# Minibinder mutants against a Syntrophomonadaceae AMP-binding protein

The target was an AMP-binding protein from a Syntrophomonadaceae bacterium.

Target sequence: MQSENLAAMIHSQVRKYADRKQNALHYKEGDEWKGISWKEFGERIDNAAKGLLELGAKEGEMIAIYSENRPEWVICDYAIMSIKCATVAIYATNTAEQAEYIVDDSRSKIIFVDGQYQYDNVMKFYKGNTKIGRVIVFDKSVKIDENDEHIMYIDDLYELGRKSKKDA

Starting binder sequence: GLSNFEYFLENHGLLKDFQKLSKENKSLVERIIRFFGLSISEPHPKKYELLKKYVSEIIKKGKFDLEEVFDKFVSL

Folding the sequences together gives this model.
């Protein structure tokens, strides 16, 4: 299987290993290692993909991820591929000006952000730049504008996808 | 400044070869590093060596078998 079929290959691997207790991904929470099972990994990919469709993502569009490496980065990247969109990676250390340039160049309308640094940087150009219409935040500790319906946490996206009748 | 992903490549002598890759192959390398890096919950020499091997193969040869890589990772 070649690299352009990575999303399809991951779904195949999810089916192959869903009944085993093996984890697909690991992450550290405090001093403790935690895992995401192959079954849960596949479910999160599907729900994120359906959530993006509910937010109006269309085939061929670019969707930005401004984050360090973490489970949600990989989950959302595969979700984006599953709906025939393309990921635009913005490195977590990029400045607000660098992030703005990349978002403008890619014409991305949806951006995922990691933590407070990336969120605050996006807020510097989000309202002054109308291209971004959705901001999805990975880290639950980030203080977001809860009155802005266009900003949500990743779990809200999963829930939107879980309720969706769309096919990803 | 270099991202953590680029520091990984630099530490293994691969950054300059990576920078010469097509946009498609750069994206593939990044996805492999991000996914398989998260598959390692604790020091696991064999999984780490597999990661280095396959990243180097893509950078230097331009392709490899992802299905084989996944199967070998899960088998360890």
């Amino acid at each position: 299987m070649q690299s352009e079929n990575l999303a399809a290959m991951i779904h195949s691997q999810v089916r192959k290993y869903a009944d085993r207790k093996q984890n697909a991904l690991h992450y550290k929470e405090g001093d403790e290692w935690k895992g995401i099972s192959w079954k849960e990994f596949g479910e999160r990919i599907d729900n994120a993909a359906k959530g993006l469709l509910e937010l109006g993502a269309k085939e061929g569009e670019m969707i930005a991820i401004y984050s360090e490496n973490r489970p949600e980065w990989v989950i959302c990247d595969y979700a984006i591929m599953s709906i025939k969109c393309a990921t635009v990676a913005i490195y977590a250390t990029n400045t607000a000006e660098q992030a703005e340039y990349i978002v403008d160049d890619s014409r991305s309308k949806i951006i995922f952000v990691d933590g407070q640094y990336q969120y605050d940087n996006v807020m510097k150009f989000y309202k002054g730049n109308t291209k971004i219409g959705r901001v999805i935040v990975f880290d639950k500790s980030v203080k977001i504008d809860e009155n802005d319906e266009h900003i949500m946490y990743i779990d809200d996206l999963y829930e939107l996808g879980r309720k969706s009748k769309k096919d990803a | 400044g270099l991202s953590n992903f680029e520091y990984f490549l630099e530490n293994h002598g691969l950054l300059k070869d990576f920078q010469k890759l097509s946009k498609e192959n750069k994206s593939l390398v990044e996805r492999i590093i991000r996914f398989f890096g998260l598959s390692i919950s604790e020091p696991h020499p064999k999984k780490y060596e597999l990661l280095k091997k396959y990243v180097s193969e893509i950078i230097k040869k331009g392709k490899f078998d992802l299905e084989e890589v996944f199967d070998k990772f899960v088998s360890l």

All structures and binding outcomes described here were computed, and none was measured.

## 1. R34H+E42A

Binder R34 hydrogen-bonded to target N69 and packed against N69 and W73, while binder loop residue E42 grazed target W33. The predicted effect of R34H+E42A on binding was negative, and the starting design was kept. Neither new residue could be placed with confidence, leaving the cause uncertain, although R34 had more contacts to lose.

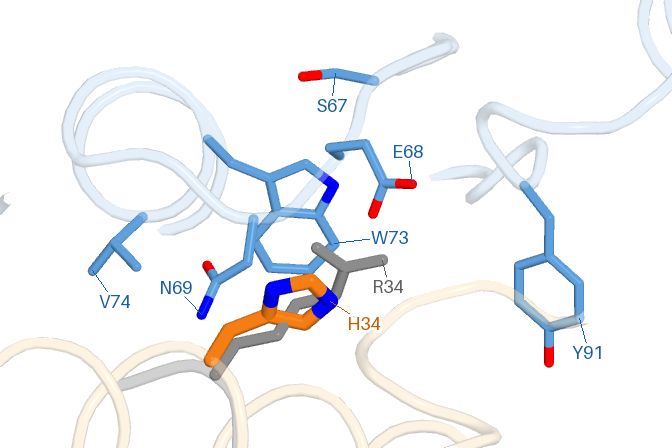
R34H near target N69, W73 and Y91, with the old side chain gray, the new one orange and target residues blue. Only one of the repeated predictions is pictured each time, with dashes for its possible hydrogen bonds; the discussion ignores those that don't recur across predictions.

## 2. F35H+Y54V

Binder F35, in helix 3, lay among target L25, W38, F41, V74 and Y78, whereas binder Y54 made no lasting contact. With F35H+Y54V in place, the modelled target was engaged better, and this mutant became the best design so far. H35 retained the packing except against W38 and added hydrogen bonds to target Y78 and the A24 backbone. A ring that also satisfied the pocket's polar groups plausibly outweighed contacts lost by neighboring binder residues, though Y54V may have contributed.

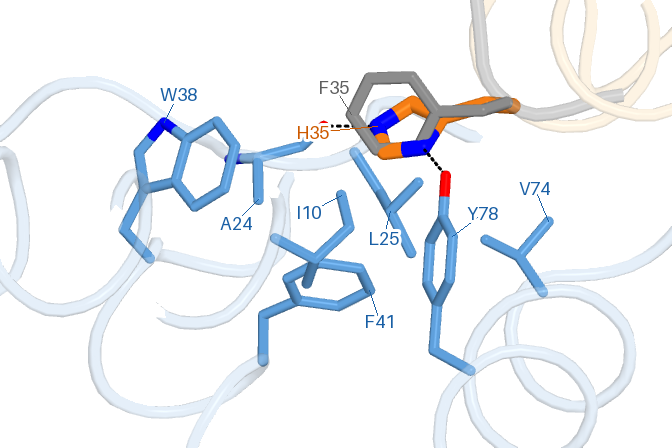
F35H among target A24, L25, W38, F41, V74 and Y78.

## 3. R34V+L38T

Binder R34 still contacted target N69 and W73, and binder L38, a helical turn away, packed against target L25 and R70. The binder with R34V+L38T was expected to bind less avidly than the best design so far and was discarded. V34 kept only target W73, and T38 merely brushed target W33. These short, β-branched residues probably lacked the necessary reach and may also have suited the helix poorly.

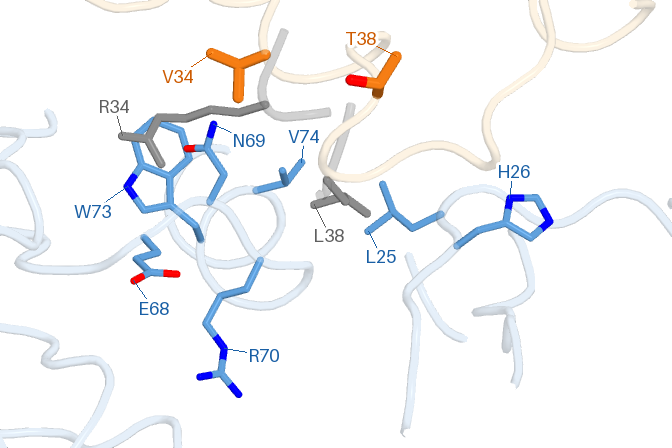
R34V and L38T near target L25, N69, R70 and W73.

## 4. N4A+L28I+H44G

Binder N4 hydrogen-bonded to target E68, binder L28 had no stable contact, and binder H44 rested on target H26 and W33. The computed effect of N4A+L28I+H44G was roughly neutral, and the mutations were not retained. None of the new residues held a contact, but binder S41 and E42 now packed on target W33, perhaps compensating for the missing histidine.

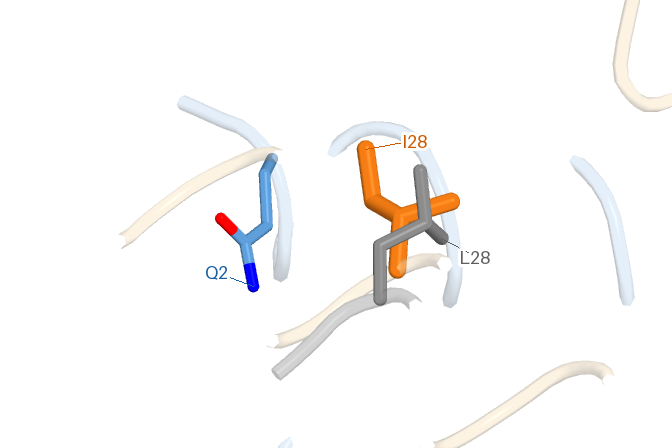
L28I near target Q2.

## 5. F5M+L38Q

Binder F5 lightly touched target Y91, and binder L38 lay against target L25 and R70. With F5M+L38Q in place, the target was predicted to be engaged about as well as by the best design so far, which was kept. M5 packed on target Y91, while Q38 lay along target N69, R70, P71 and V74 and formed a main-chain hydrogen bond with target H26. Binder H35 lost its contacts with target A24 and L25, which may have offset these gains.

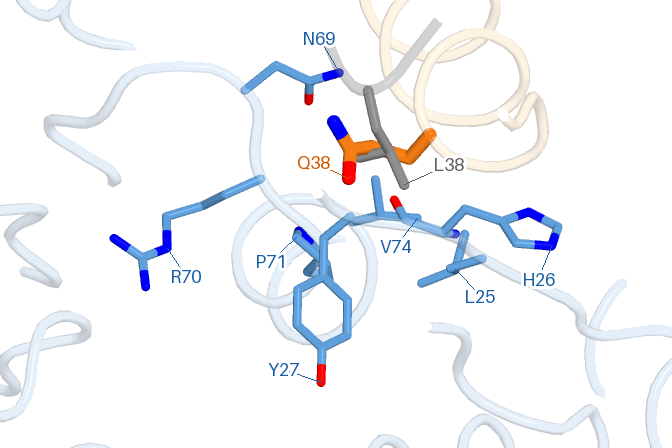
L38Q near target H26, N69, R70, P71 and V74.

## 6. P43W+L66I+D71W

Binder P43 grazed target W33. In binder helix 5, L66 packed on target L6 and M9, and D71 hydrogen-bonded to target Q13 and Y17 and formed a salt bridge with K16. The binder with P43W+L66I+D71W was expected to bind less avidly than the best design so far and was rejected. W43 packed on target W33 and I66 preserved the leucine's contacts, but W71 only rested on target Y17. Losing the carboxylate's polar network was the likeliest cause.

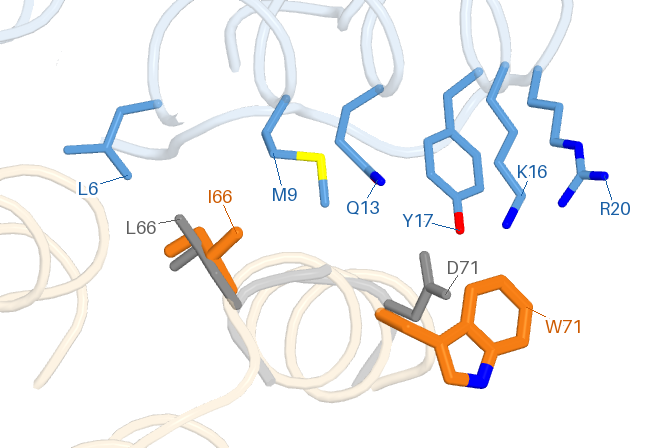
D71W and L66I near target L6, M9, Q13, K16 and Y17.

## 7. L38Q+E67I

Binder L38 contacted target L25 and R70, and binder E67 skimmed target M9, S12 and Q13. The predicted effect of L38Q+E67I was about neutral, so neither was carried forward. Q38 packed along target N69, R70 and P71, hydrogen-bonding to N69 and the R70 backbone, while I67 only brushed target M9. This partly polar loop apparently accommodated glutamine as readily as leucine.

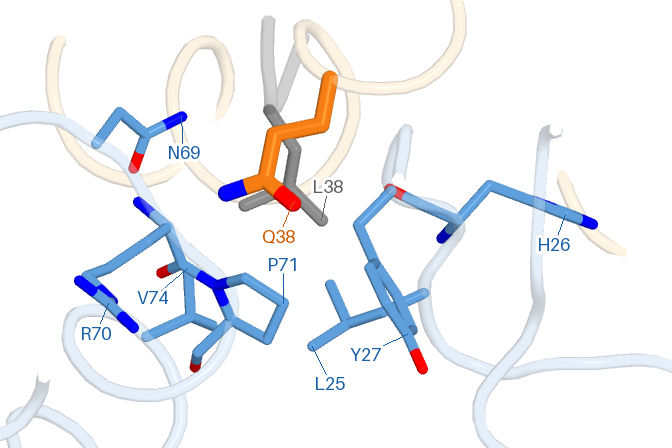
L38Q beside target L25, N69, R70 and P71.

## 8. P43K+V74N

Binder P43 had slight contact with target W33, and binder V74, in helix 5, packed against target Y17, Q22 and W38. With P43K+V74N in place, modelled engagement of the target improved, and both mutations were adopted. K43 remained marginal, whereas N74 still packed on target Y17 and W38 and added hydrogen bonds to Q13 and W38. An amide of roughly valine's size, able to pair with these polar groups, probably explained the gain, although it was not tested alone.

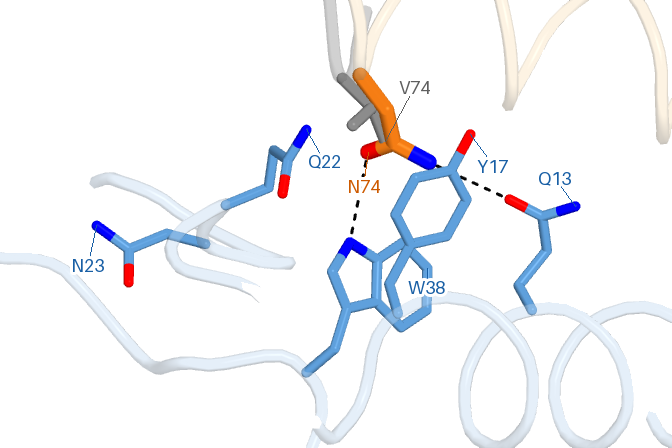
V74N among target Q13, Y17, Q22 and W38.

## 9. F5Y+S75N

Neither binder F5, in helix 1, nor binder S75, near the C-terminus, held a stable contact at this stage. The binder with F5Y+S75N was expected to bind more avidly and became the best design so far. Y5 just reached target Y91, and N75 hydrogen-bonded to target Y17 and Q22. The longer amide may have helped by extending the polar patch around binder N74, but its share could not be separated from that of F5Y.

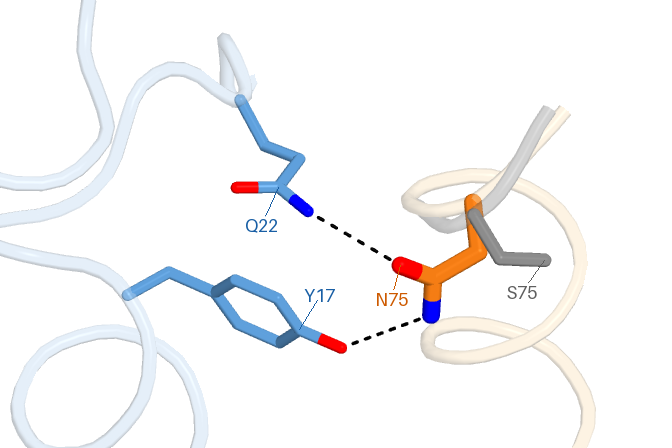
S75N beside target Y17 and Q22.

## 10. N4S+L28I

Binder N4 no longer made a persistent contact, and binder L28, in helix 3, brushed target Q2. The computed effect of N4S+L28I was positive, and both were carried forward. S4 grazed target N69 and I28 packed against target M1, while binder R31 lost its packing on target M81. These peripheral changes explained little, and L28I had also appeared in mutant 4 without a net benefit.

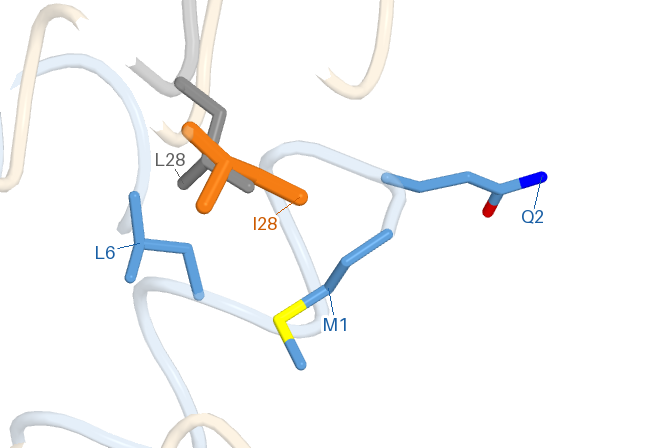
L28I near target M1, Q2 and L6.

## 11. K47V+D65N

Binder K47, in helix 4, hydrogen-bonded to target H26, and binder loop residue D65 had no regular target partner. With K47V+D65N in place, the target was predicted to be engaged about as well as before, and the best design so far stood. V47 scarcely reached target H26, and N65 made no lasting contact. A new salt bridge between binder E42 and target K28 may have balanced the lost hydrogen bonds, which included that from binder N75 to target Y17.

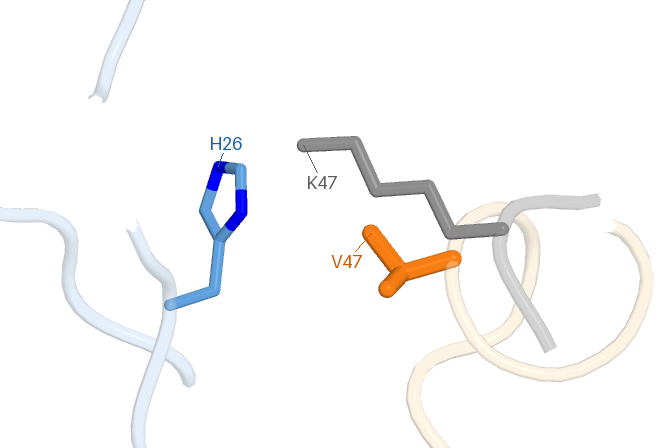
K47V near target H26.

## 12. R34I+H44N

Binder R34 packed on target N69 and W73 and hydrogen-bonded to N69 through its own backbone, while binder H44 grazed target H26. The binder with R34I+H44N was expected to bind less avidly than the best design so far and was set aside. I34 kept the packing but lost the hydrogen bond, N44 held no contact, and binder E6 lost its hydrogen bond to target Y91. As in mutant 3, a β-branched residue at position 34 may have disturbed the approach of helix 3 to target N69.

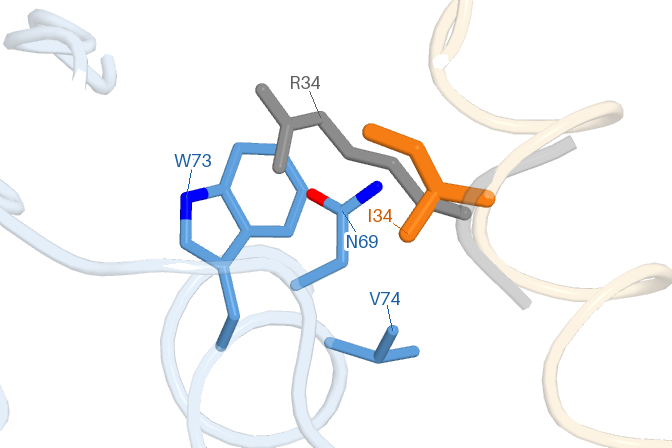
R34I near target N69, W73 and V74.

## 13. S4T+R34I+N74Q

Binder S4 brushed target N69, and binder R34 contacted target N69 and W73. Binder N74 hydrogen-bonded to target Q13, W38 and Q22 and packed on Y17 and W38. The predicted effect of S4T+R34I+N74Q was strongly negative, and the mutant was rejected. T4 behaved like serine, and I34 again lacked the bond to target N69. Q74 kept the packing and the bond to target W38 but lost those to Q13 and Q22. The larger decline than in mutant 12 suggested that glutamine's extra methylene fitted poorly, though the mutants also differed elsewhere.

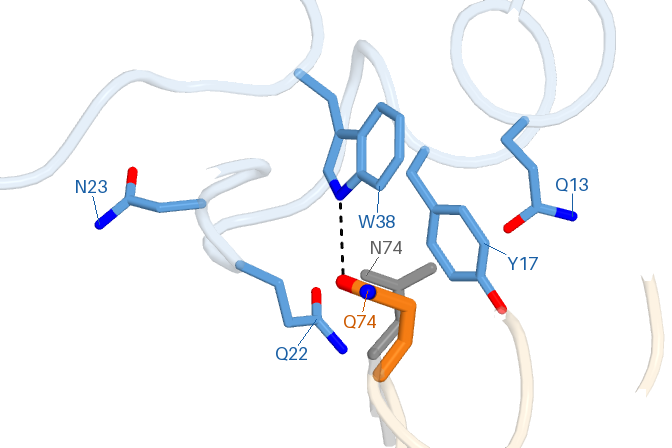
N74Q among target Q13, Y17, Q22 and W38.

## 14. K47V+D65N+V69I

Binder K47 hydrogen-bonded to target H26, while binder D65 and V69, the latter in helix 5, lacked stable contacts. With K47V+D65N+V69I in place, the modelled target was engaged better, and this mutant became the best design so far. None of the new residues maintained a target contact. Because K47V+D65N had been about neutral in the same background, the gain pointed to V69I. The interface did not explain it, but the larger side chain may have improved packing within the binder.

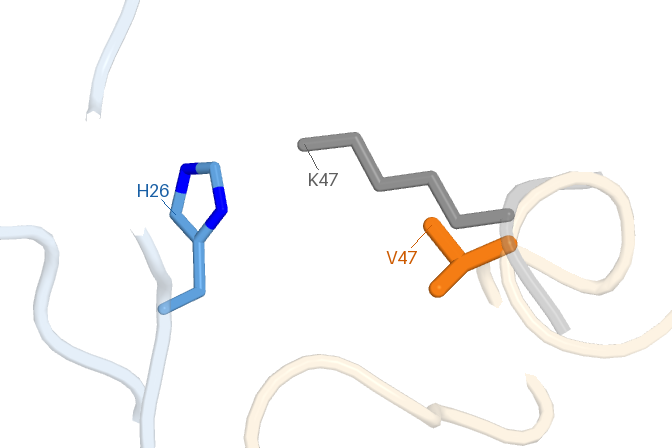
K47V and target H26.

## 15. D71E+N74H

Binder D71 interacted with target Q13, K16 and Y17, and binder N74 with target Q13, Y17 and W38. The binder with D71E+N74H was expected to bind less avidly than the best design so far and was not kept. E71 and H74 reproduced the hydrogen bonds and salt bridge, but binder F70 lost its packing on target Q13. The contacts gave little explanation, although two larger side chains may have crowded this patch.

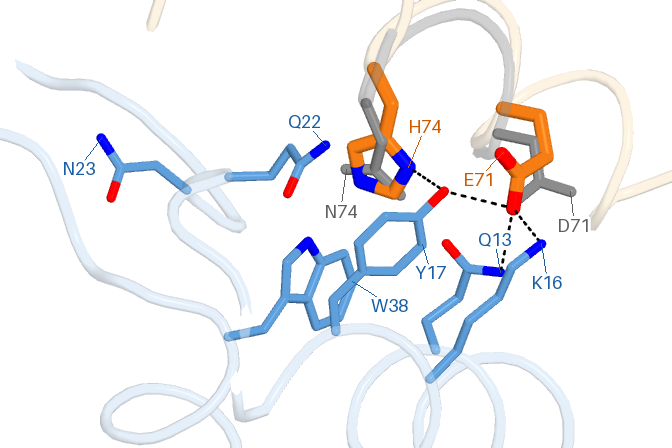
N74H and D71E near target Q13, K16, Y17 and W38.

## 16. E24D+N75S

Binder E24, in helix 3, grazed target Q2, and binder N75 by now only brushed target Y17 and Q22. The computed effect of E24D+N75S was about neutral, and neither mutation was adopted. D24 packed against target Q2, while S75 held no contact. The tolerated return to serine suggested that binder N75 was not essential in this background.

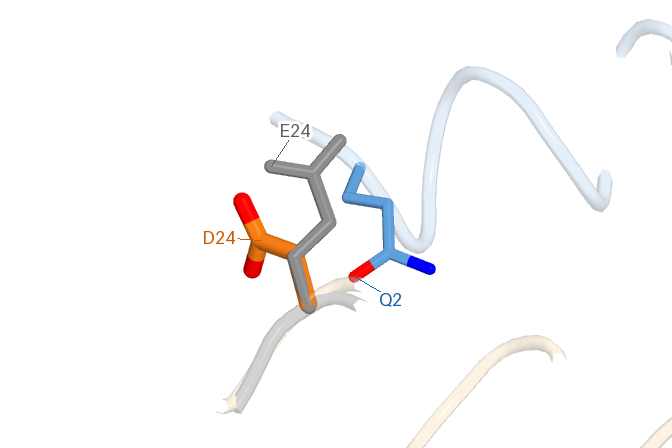
E24D near target Q2.

## Final design and target preferences

The best design overall was mutant 14, which was predicted to bind far better than the starting design, with a confidently modelled interface. It carried N4S, F5Y, L28I, F35H, P43K, K47V, Y54V, D65N, V69I, V74N and S75N.

Final binder sequence: GLSSYEYFLENHGLLKDFQKLSKENKSIVERIIRHFGLSISEKHPKVYELLKKVVSEIIKKGKFNLEEIFDKFNNL

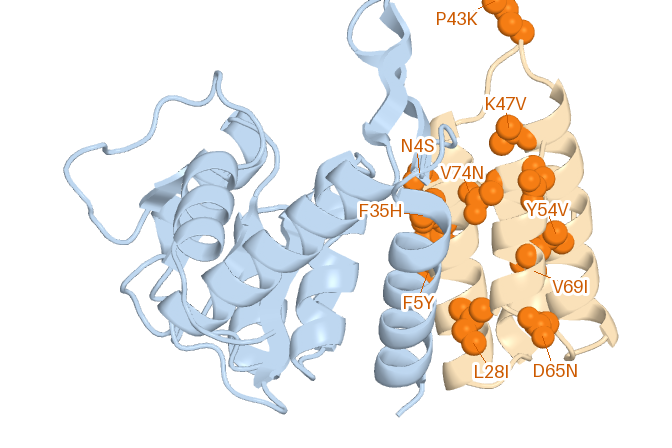
The final complex, with the target pale blue, the binder pale orange and side chains that differ from the start shown as orange spheres.

Binder helices 3 and 5 carried most of the interface. In helix 3, the predictions favored histidine at position 35, a hydrogen-bonding ring suited to the pocket around target A24, L25, F41, V74 and Y78. They also favored keeping binder R34 against target N69 and W73, and leucine or glutamine at position 38 along target N69 to P71. Binder R31, which formed a salt bridge with target D77, and binder S39, which hydrogen-bonded to target H26, were never varied.

In helix 5, binder L66 and the unvaried F70 supplied hydrophobic packing around target M9. The predictions favored short polar residues nearby: aspartate at position 71 for target Q13, K16 and Y17, and asparagine at position 74 for target Q13 and W38. Isoleucine at binder position 69 appeared to help indirectly.

The predictions argued against replacing binder R34, placing threonine at position 38, or enlarging positions 71 and 74, although each of these changes was tested only alongside other mutations.